# Nanobody designs against a HigA family antitoxin

A leucine at the end of a helix, flanked by a tyrosine and an aspartate, marks this site on the HigA family addiction module antitoxin of Rosenbergiella epipactidis. The binder is a 126-residue nanobody. All structures and binding effects here come from prediction, and none from an experiment.

Target sequence: MSVMRNTPHPGRYIEEERAYLDISVQELANALGVPTIEITQLIEERISLTPDMARRLANVIGSTPEMWMRLNHSHRSKRT

Starting nanobody: DVQLVESGGGLVQAGGSLRVSCAASGRTDSLGNIGWFRQAPGKEREFVAAIHWRANITYYADSVKGRFTISRDSAKNTVYLQMNSLKPEDTAVYYCAAKRRGSSGSHNSPESYAYWGQGTQVTVSS

Modelled complex:
């Protein structure tokens, strides 16, 4: 298996998009319908992305739930 | 360097519906929010609704929640305000405004918006 399975944590992509959109963490959390701490913890790479959060992210900032979950699984997954 | 053109205003009876449009042109890549404000005679301009230019993030004044819906058609660089269950109190000139990405101020403050359309009159008869 490739060493390149070290794709960045999904939180890094969330932070890059938040900065590009020029919205606060609080505005993003409010739009996602979640507590601000959950977004902060994702950006700080302290928690993993859930399927529910993947759906919320796709609705608010774009892409698809599948893409978001693929980023998470590529980072930490052992599934074949 | 951003131009906003409103359209769709008119006369409608109470309880009716109307959709106003705001077409944006020019250097739209730098926009943050597009908002709708309204001003009735003798009153200050008040916030109605806003939508982020690139994300599905919307804001509504309490007085219009449940009756008005803001949306965007990115292919046409156009923002829509669907106004349902209209009341005579909704009578006003409706202005489209755009806020630059990164500029200070709240989505509901007219002072934070750099670009303004010329307005479209909405009149709700009883």
């Amino acid at each position: 298996m490739s060493v390149m399975r070290n794709t960045p944590h999904p939180g890094r992509y969330i932070e890059e998009e938040r900065a590009y959109l020029d919205i606060s963490v609080q505005e993003l959390a409010n739009a996602l319908g979640v507590p601000t701490i959950e977004i902060t913890q994702l950006i700080e790479e302290r928690i993993s992305l859930t399927p529910d959060m993947a759906r919320r992210l796709a609705n608010v900032i774009g892409s698809t739930p599948e893409m978001w979950m693929r980023l998470n699984h590529s980072h930490r997954s052992k599934r074949t | 360097d951003v131009q906003l053109v409103e359209s769709g205003g008119g006369l409608v009876q109470a309880g009716g519906s109307l959709r106003v449009s705001c077409a944006a042109s020019g250097r739209t890549d730098s926009l943050g929010n597009i908002g709708w404000f309204r001003q009735a005679p003798g009153k200050e301009r008040e916030f109605v609704a806003a939508i982020h230019w690139r994300a599905n993030i919307t804001y509504y004044a309490d007085s219009v929640k449940g009756r008005f819906t803001i949306s965007r058609d990115s292919a046409k660089n156009t923002v829509y305000l669907q106004m349902n269950s209209l009341k005579p109190e909704d009578t006003a000139v409706y202005y489209c405004a755009a806020k630059r990405r990164g500029s200070s101020g709240s989505h509901n403050s007219p002072e934070s918006y750099a670009y303004w359309g010329q307005g479209t009159q909405v009149t709700v008869s009883s």

Numbering runs sequentially along each chain, not by an antibody scheme. At the start, the binder's CDR2 loop meets target Leu21, Ile23, Glu27, Ala31, Asn59 and Val60, while CDR3 reaches target Tyr20 and Asp22. Every edit is to the binder, and each design is compared with the baseline, the best design so far.

Design 1. Ala55→Leu enlarges a CDR2 residue that rests against target Leu21. The edit is predicted to weaken binding greatly. No reliable pose emerges, so there are no new contacts to read, but leucine may be too large for the space.

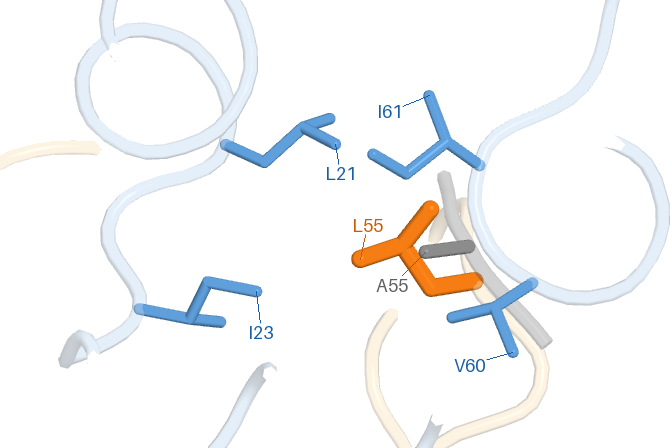
Ala55→Leu near target Leu21, Ile23, Val60 and Ile61, with the old side chain gray, the new one orange and target residues blue. Dashes in these pictures mark polar contacts in a single prediction; the text follows the consensus of the predictions, so the two can differ.

Design 2. Gly102→Arg adds a side chain in CDR3, where the backbone hydrogen-bonds to target Asp22. Predicted affinity increases, and Arg102 enters the baseline. The backbone bond persists and no new steady contact appears, though a positive charge near the aspartate plausibly helps.

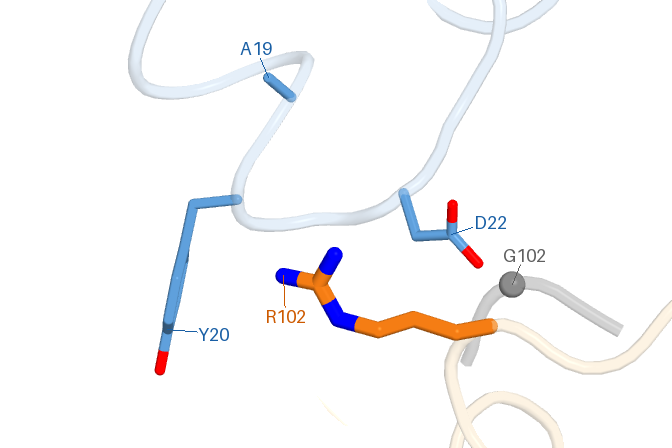
Gly102→Arg with target Ala19, Tyr20 and Asp22.

Design 3. Arg54→Leu replaces a CDR2 arginine lying against target Tyr20. The predicted effect is negative. Leucine contacts both Tyr20 and Leu21, so greasy contact alone seems a poor substitute for arginine's reach and polar tip.

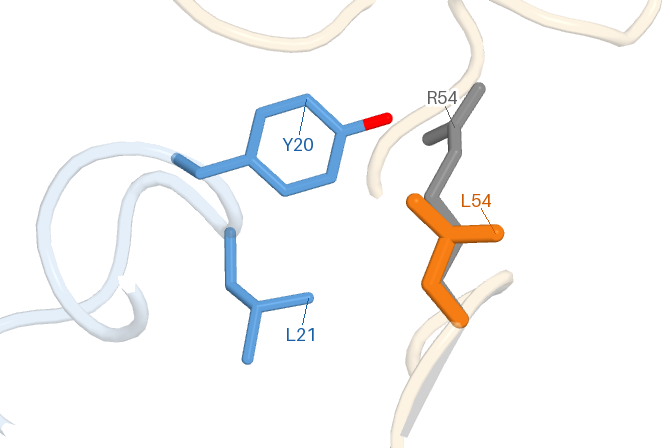
Arg54→Leu with target Tyr20 and Leu21.

Design 4. His52→Arg and Ala55→Pro alter two CDR2 residues that touch target Leu21, the histidine also hydrogen-bonding to its backbone. Predicted affinity decreases sharply. The complex cannot be placed with confidence. Arginine might disrupt the hydrogen bond and proline might distort the loop, but their effects cannot be separated.

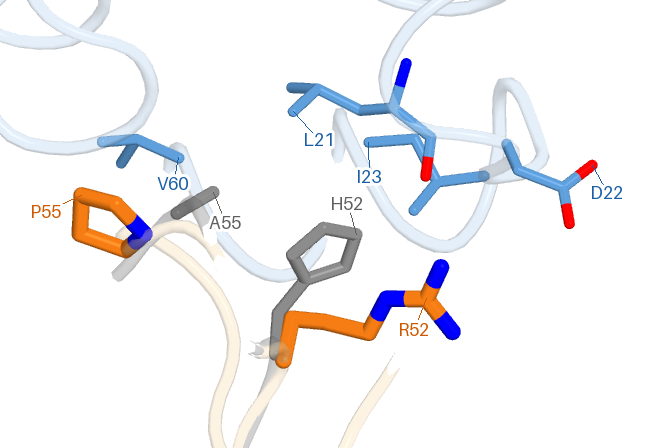
His52→Arg and Ala55→Pro, overlaid on the baseline pose, with target Leu21, Asp22, Ile23 and Val60.

Design 5. Ala55→Phe puts an aromatic ring where a methyl group meets target Leu21. The predicted effect is strongly negative. As with leucine, no dependable pose is found, which again suggests crowding.

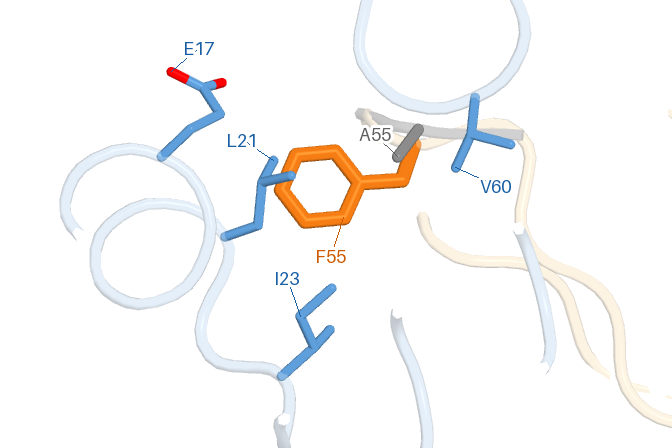
Ala55→Phe, overlaid on the baseline pose, with target Glu17, Leu21, Ile23 and Val60.

Design 6. Arg54→Ser shortens the side chain lying against target Tyr20. This is predicted to weaken binding. Serine loses the tyrosine and only grazes Leu21. With neither leucine nor serine matching arginine, the position may need length and polarity together.

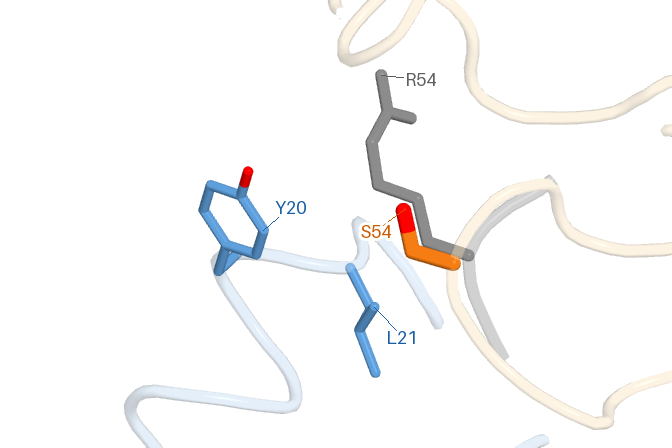
Arg54→Ser with target Tyr20 and Leu21.

Design 7. Gly32→Lys changes a CDR1 residue with no steady target contact. The predicted effect is positive, and Lys32 is carried forward. It lies against target Asp22, forms a salt bridge with it and hydrogen-bonds to its backbone, while binder Arg54 gains a hydrogen bond to Tyr20. Pairing a long cationic side chain with the aspartate probably accounts for much of the gain.

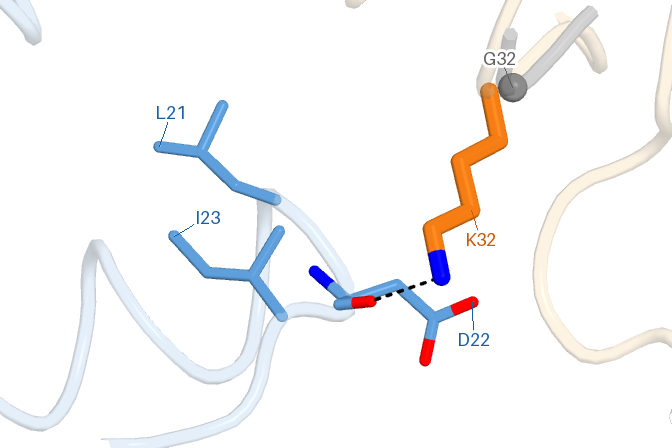
Gly32→Lys with target Leu21, Asp22 and Ile23.

Design 8. Ser106→Asp introduces a negative charge at a CDR3 position that makes no lasting contact with the target. Predicted affinity is essentially unchanged, and serine stays. The aspartate also finds no partner, apparently sitting too far away to matter.

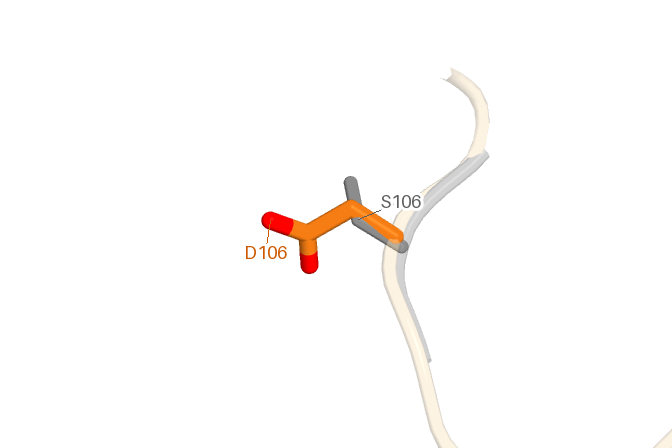
Ser106→Asp, with no target residue close enough to draw.

Design 9. His107→Tyr edits the next CDR3 residue, likewise without a steady contact. The predicted effect is neutral, so histidine stays. Tyrosine does not engage the target either, which likely explains the result.

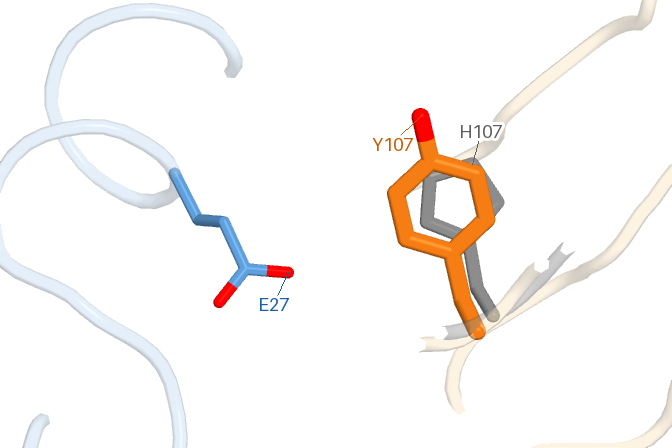
His107→Tyr with target Glu27.

Design 10. Leu31→Ile changes a CDR1 residue with no steady contact, and Arg101→Leu removes a CDR3 side chain at a position now hydrogen-bonded to the backbone of target Tyr20. The pair is predicted to strengthen binding, and both edits join the baseline. Ile31 stays clear of the target, Leu101 brushes Tyr20, Leu21 and Asp22, and binder Arg102 picks up a bond to the Tyr20 backbone. Less crowding of positive charges may help, but neither edit is isolated here.

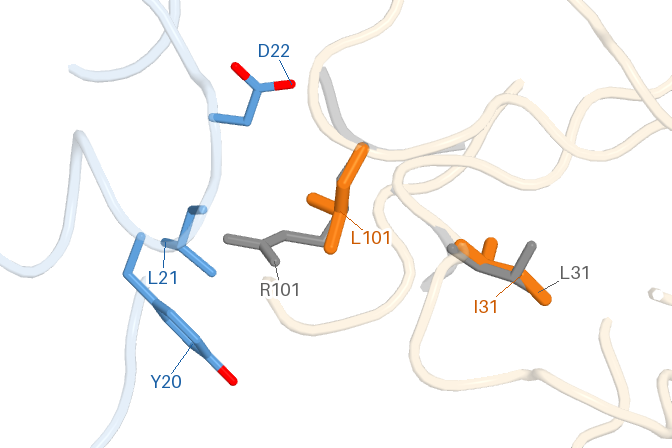
Arg101→Leu and Leu31→Ile with target Tyr20, Leu21 and Asp22.

Design 11. Ala55→Lys places a long, charged side chain at the contact with target Leu21. Predicted affinity decreases steeply. Lysine touches Leu21 and Ile61 and hydrogen-bonds to the Ile61 backbone, while binder Tyr59 and His107 gain contacts with Glu27. However, binder Arg54 no longer lies against Tyr20, Asn56 loses its backbone bond to Val60, and Ile57 leaves Ile23. Making room for lysine seems to displace CDR2.

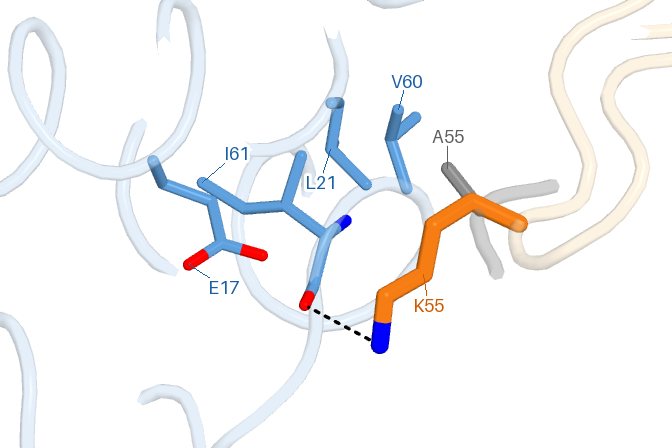
Ala55→Lys with target Glu17, Leu21, Val60 and Ile61.

Design 12. Leu101→Tyr enlarges the residue that lightly touches target Tyr20, Leu21 and Asp22. Predicted affinity holds level, and leucine remains. The ring sits more firmly on Leu21 and Asp22, but binder Arg102 loses its Tyr20 backbone bond and its salt bridge to Asp22. The gains and losses may cancel.

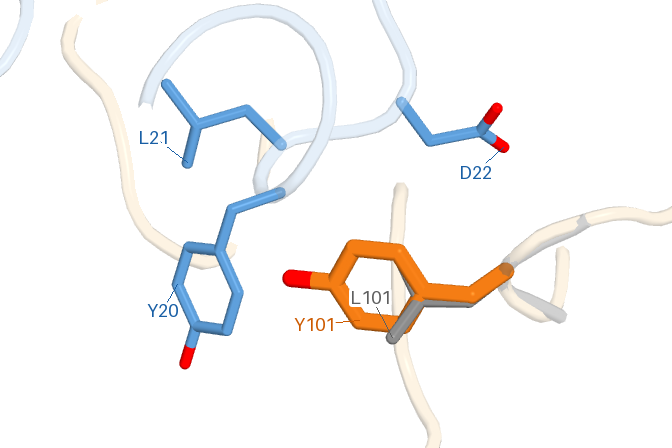
Leu101→Tyr with target Tyr20, Leu21 and Asp22.

Design 13. Leu101→Lys restores a positive charge at that light contact with target Tyr20, Leu21 and Asp22. The edit is predicted to weaken binding. Lysine only skims Tyr20 and Asp22, and binder Arg102 again loses its Tyr20 bond, now without firmer packing in return. Another cation may be unwelcome where binder Lys32 and Arg102 already pair with the aspartate.

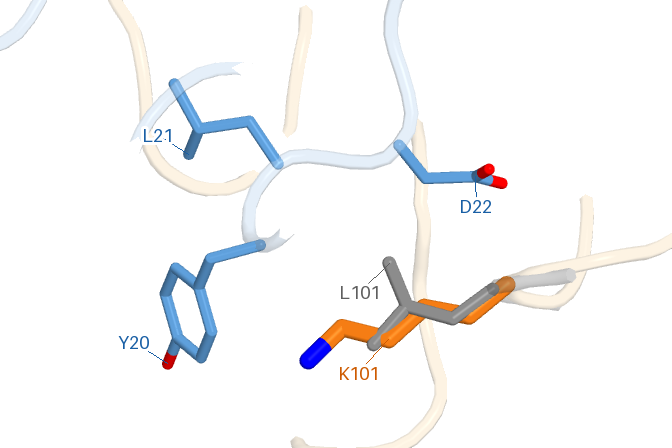
Leu101→Lys with target Tyr20, Leu21 and Asp22.

Design 14. Arg102→Gly reverses an earlier edit. In this baseline, the arginine hydrogen-bonds to the backbones of target Ala19 and Tyr20, rests on Asp22 and forms a salt bridge with it. Predicted affinity decreases. Glycine keeps only the bond from its own backbone to Asp22, supporting a contribution from the arginine side chain.

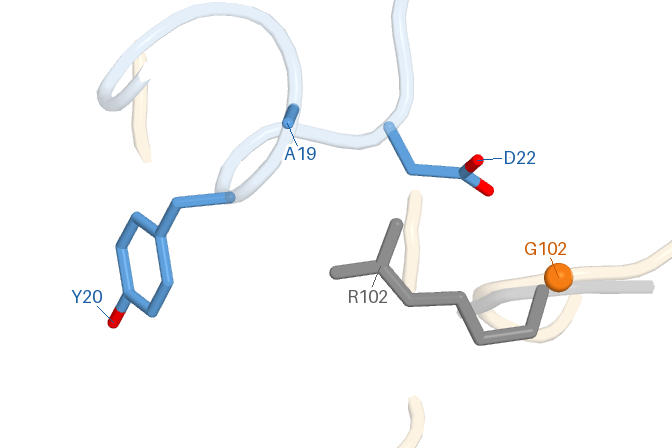
Arg102→Gly with target Ala19, Tyr20 and Asp22.

Design 15. Leu101→Phe sets a nonpolar ring in place of the leucine grazing target Tyr20, Leu21 and Asp22. The predicted effect is negligible, and the baseline stands. Like tyrosine, phenylalanine presses on Leu21 and Asp22 while binder Arg102 loses its Tyr20 bond, suggesting a similar trade.

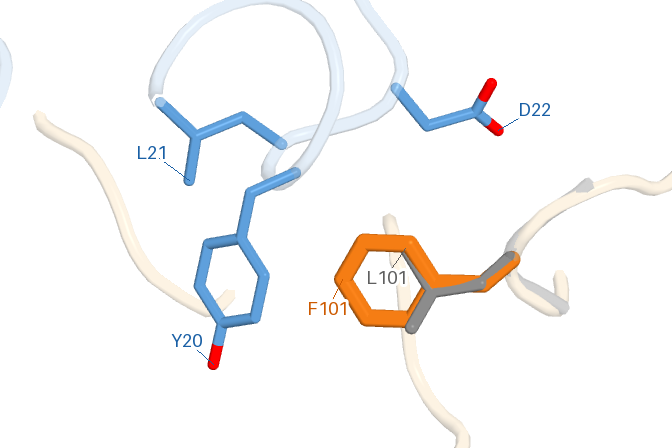
Leu101→Phe with target Tyr20, Leu21 and Asp22.

Design 16. His107→Tyr is repeated on the current baseline, where the histidine still has no steady contact. Predicted affinity hardly moves, and the edit is not kept. Tyrosine now brushes target Glu27, probably too lightly to count.

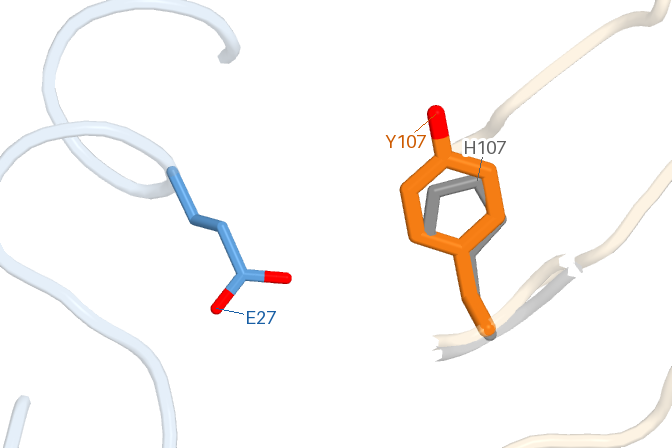
His107→Tyr on the later baseline, with target Glu27.

Design 17. Ala55→Val adds two methyl groups to the residue against target Leu21. This is predicted to weaken binding substantially. Valine touches Leu21 and Ile61, but binder Arg54 loses its packing against Tyr20. Even a small branched side chain appears to be too much here.

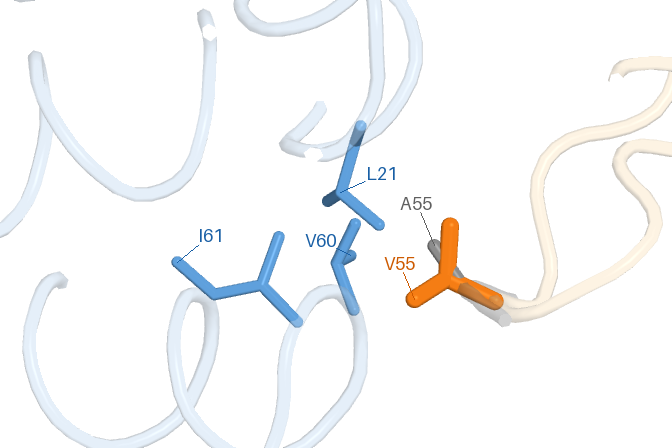
Ala55→Val with target Leu21, Val60 and Ile61.

The best overall is design 10, carrying Leu31→Ile, Gly32→Lys, Arg101→Leu and Gly102→Arg. Its interface is modelled with confidence, and it is predicted to bind far more strongly than the starting nanobody.

Final nanobody: DVQLVESGGGLVQAGGSLRVSCAASGRTDSIKNIGWFRQAPGKEREFVAAIHWRANITYYADSVKGRFTISRDSAKNTVYLQMNSLKPEDTAVYYCAAKRLRSSGSHNSPESYAYWGQGTQVTVSS

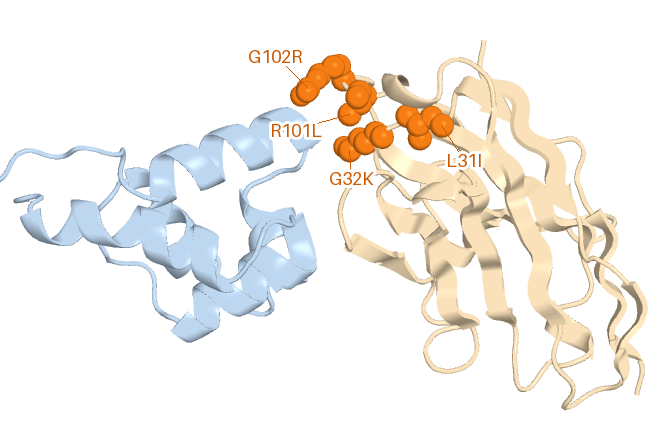
The final complex, with the target pale blue, the binder pale orange and side chains that differ from the start as orange spheres.

The predictions favor a close-fitting CDR2 around target Leu21. Binder His52 hydrogen-bonds to that leucine's backbone, Ala55 rests against it, and Arg54 packs and hydrogen-bonds with neighboring Tyr20. Binder Asn56 bonds to the backbones of target Asn59 and Val60, Ile57 supplies hydrophobic contact with Ile23, Ala31 and Val60, and Tyr59 bonds to Glu27, though these three binder positions are never varied.

At target Asp22, the predictions favor long, positively charged side chains at binder positions 32 and 102, able to make both salt bridges and hydrogen bonds to the target backbone. Position 101 suits an uncharged leucine or aromatic residue, and the edits at 106 and 107 make little difference. They argue against lysine at 101, against leucine or serine at 54, and most strongly against anything larger than alanine at 55.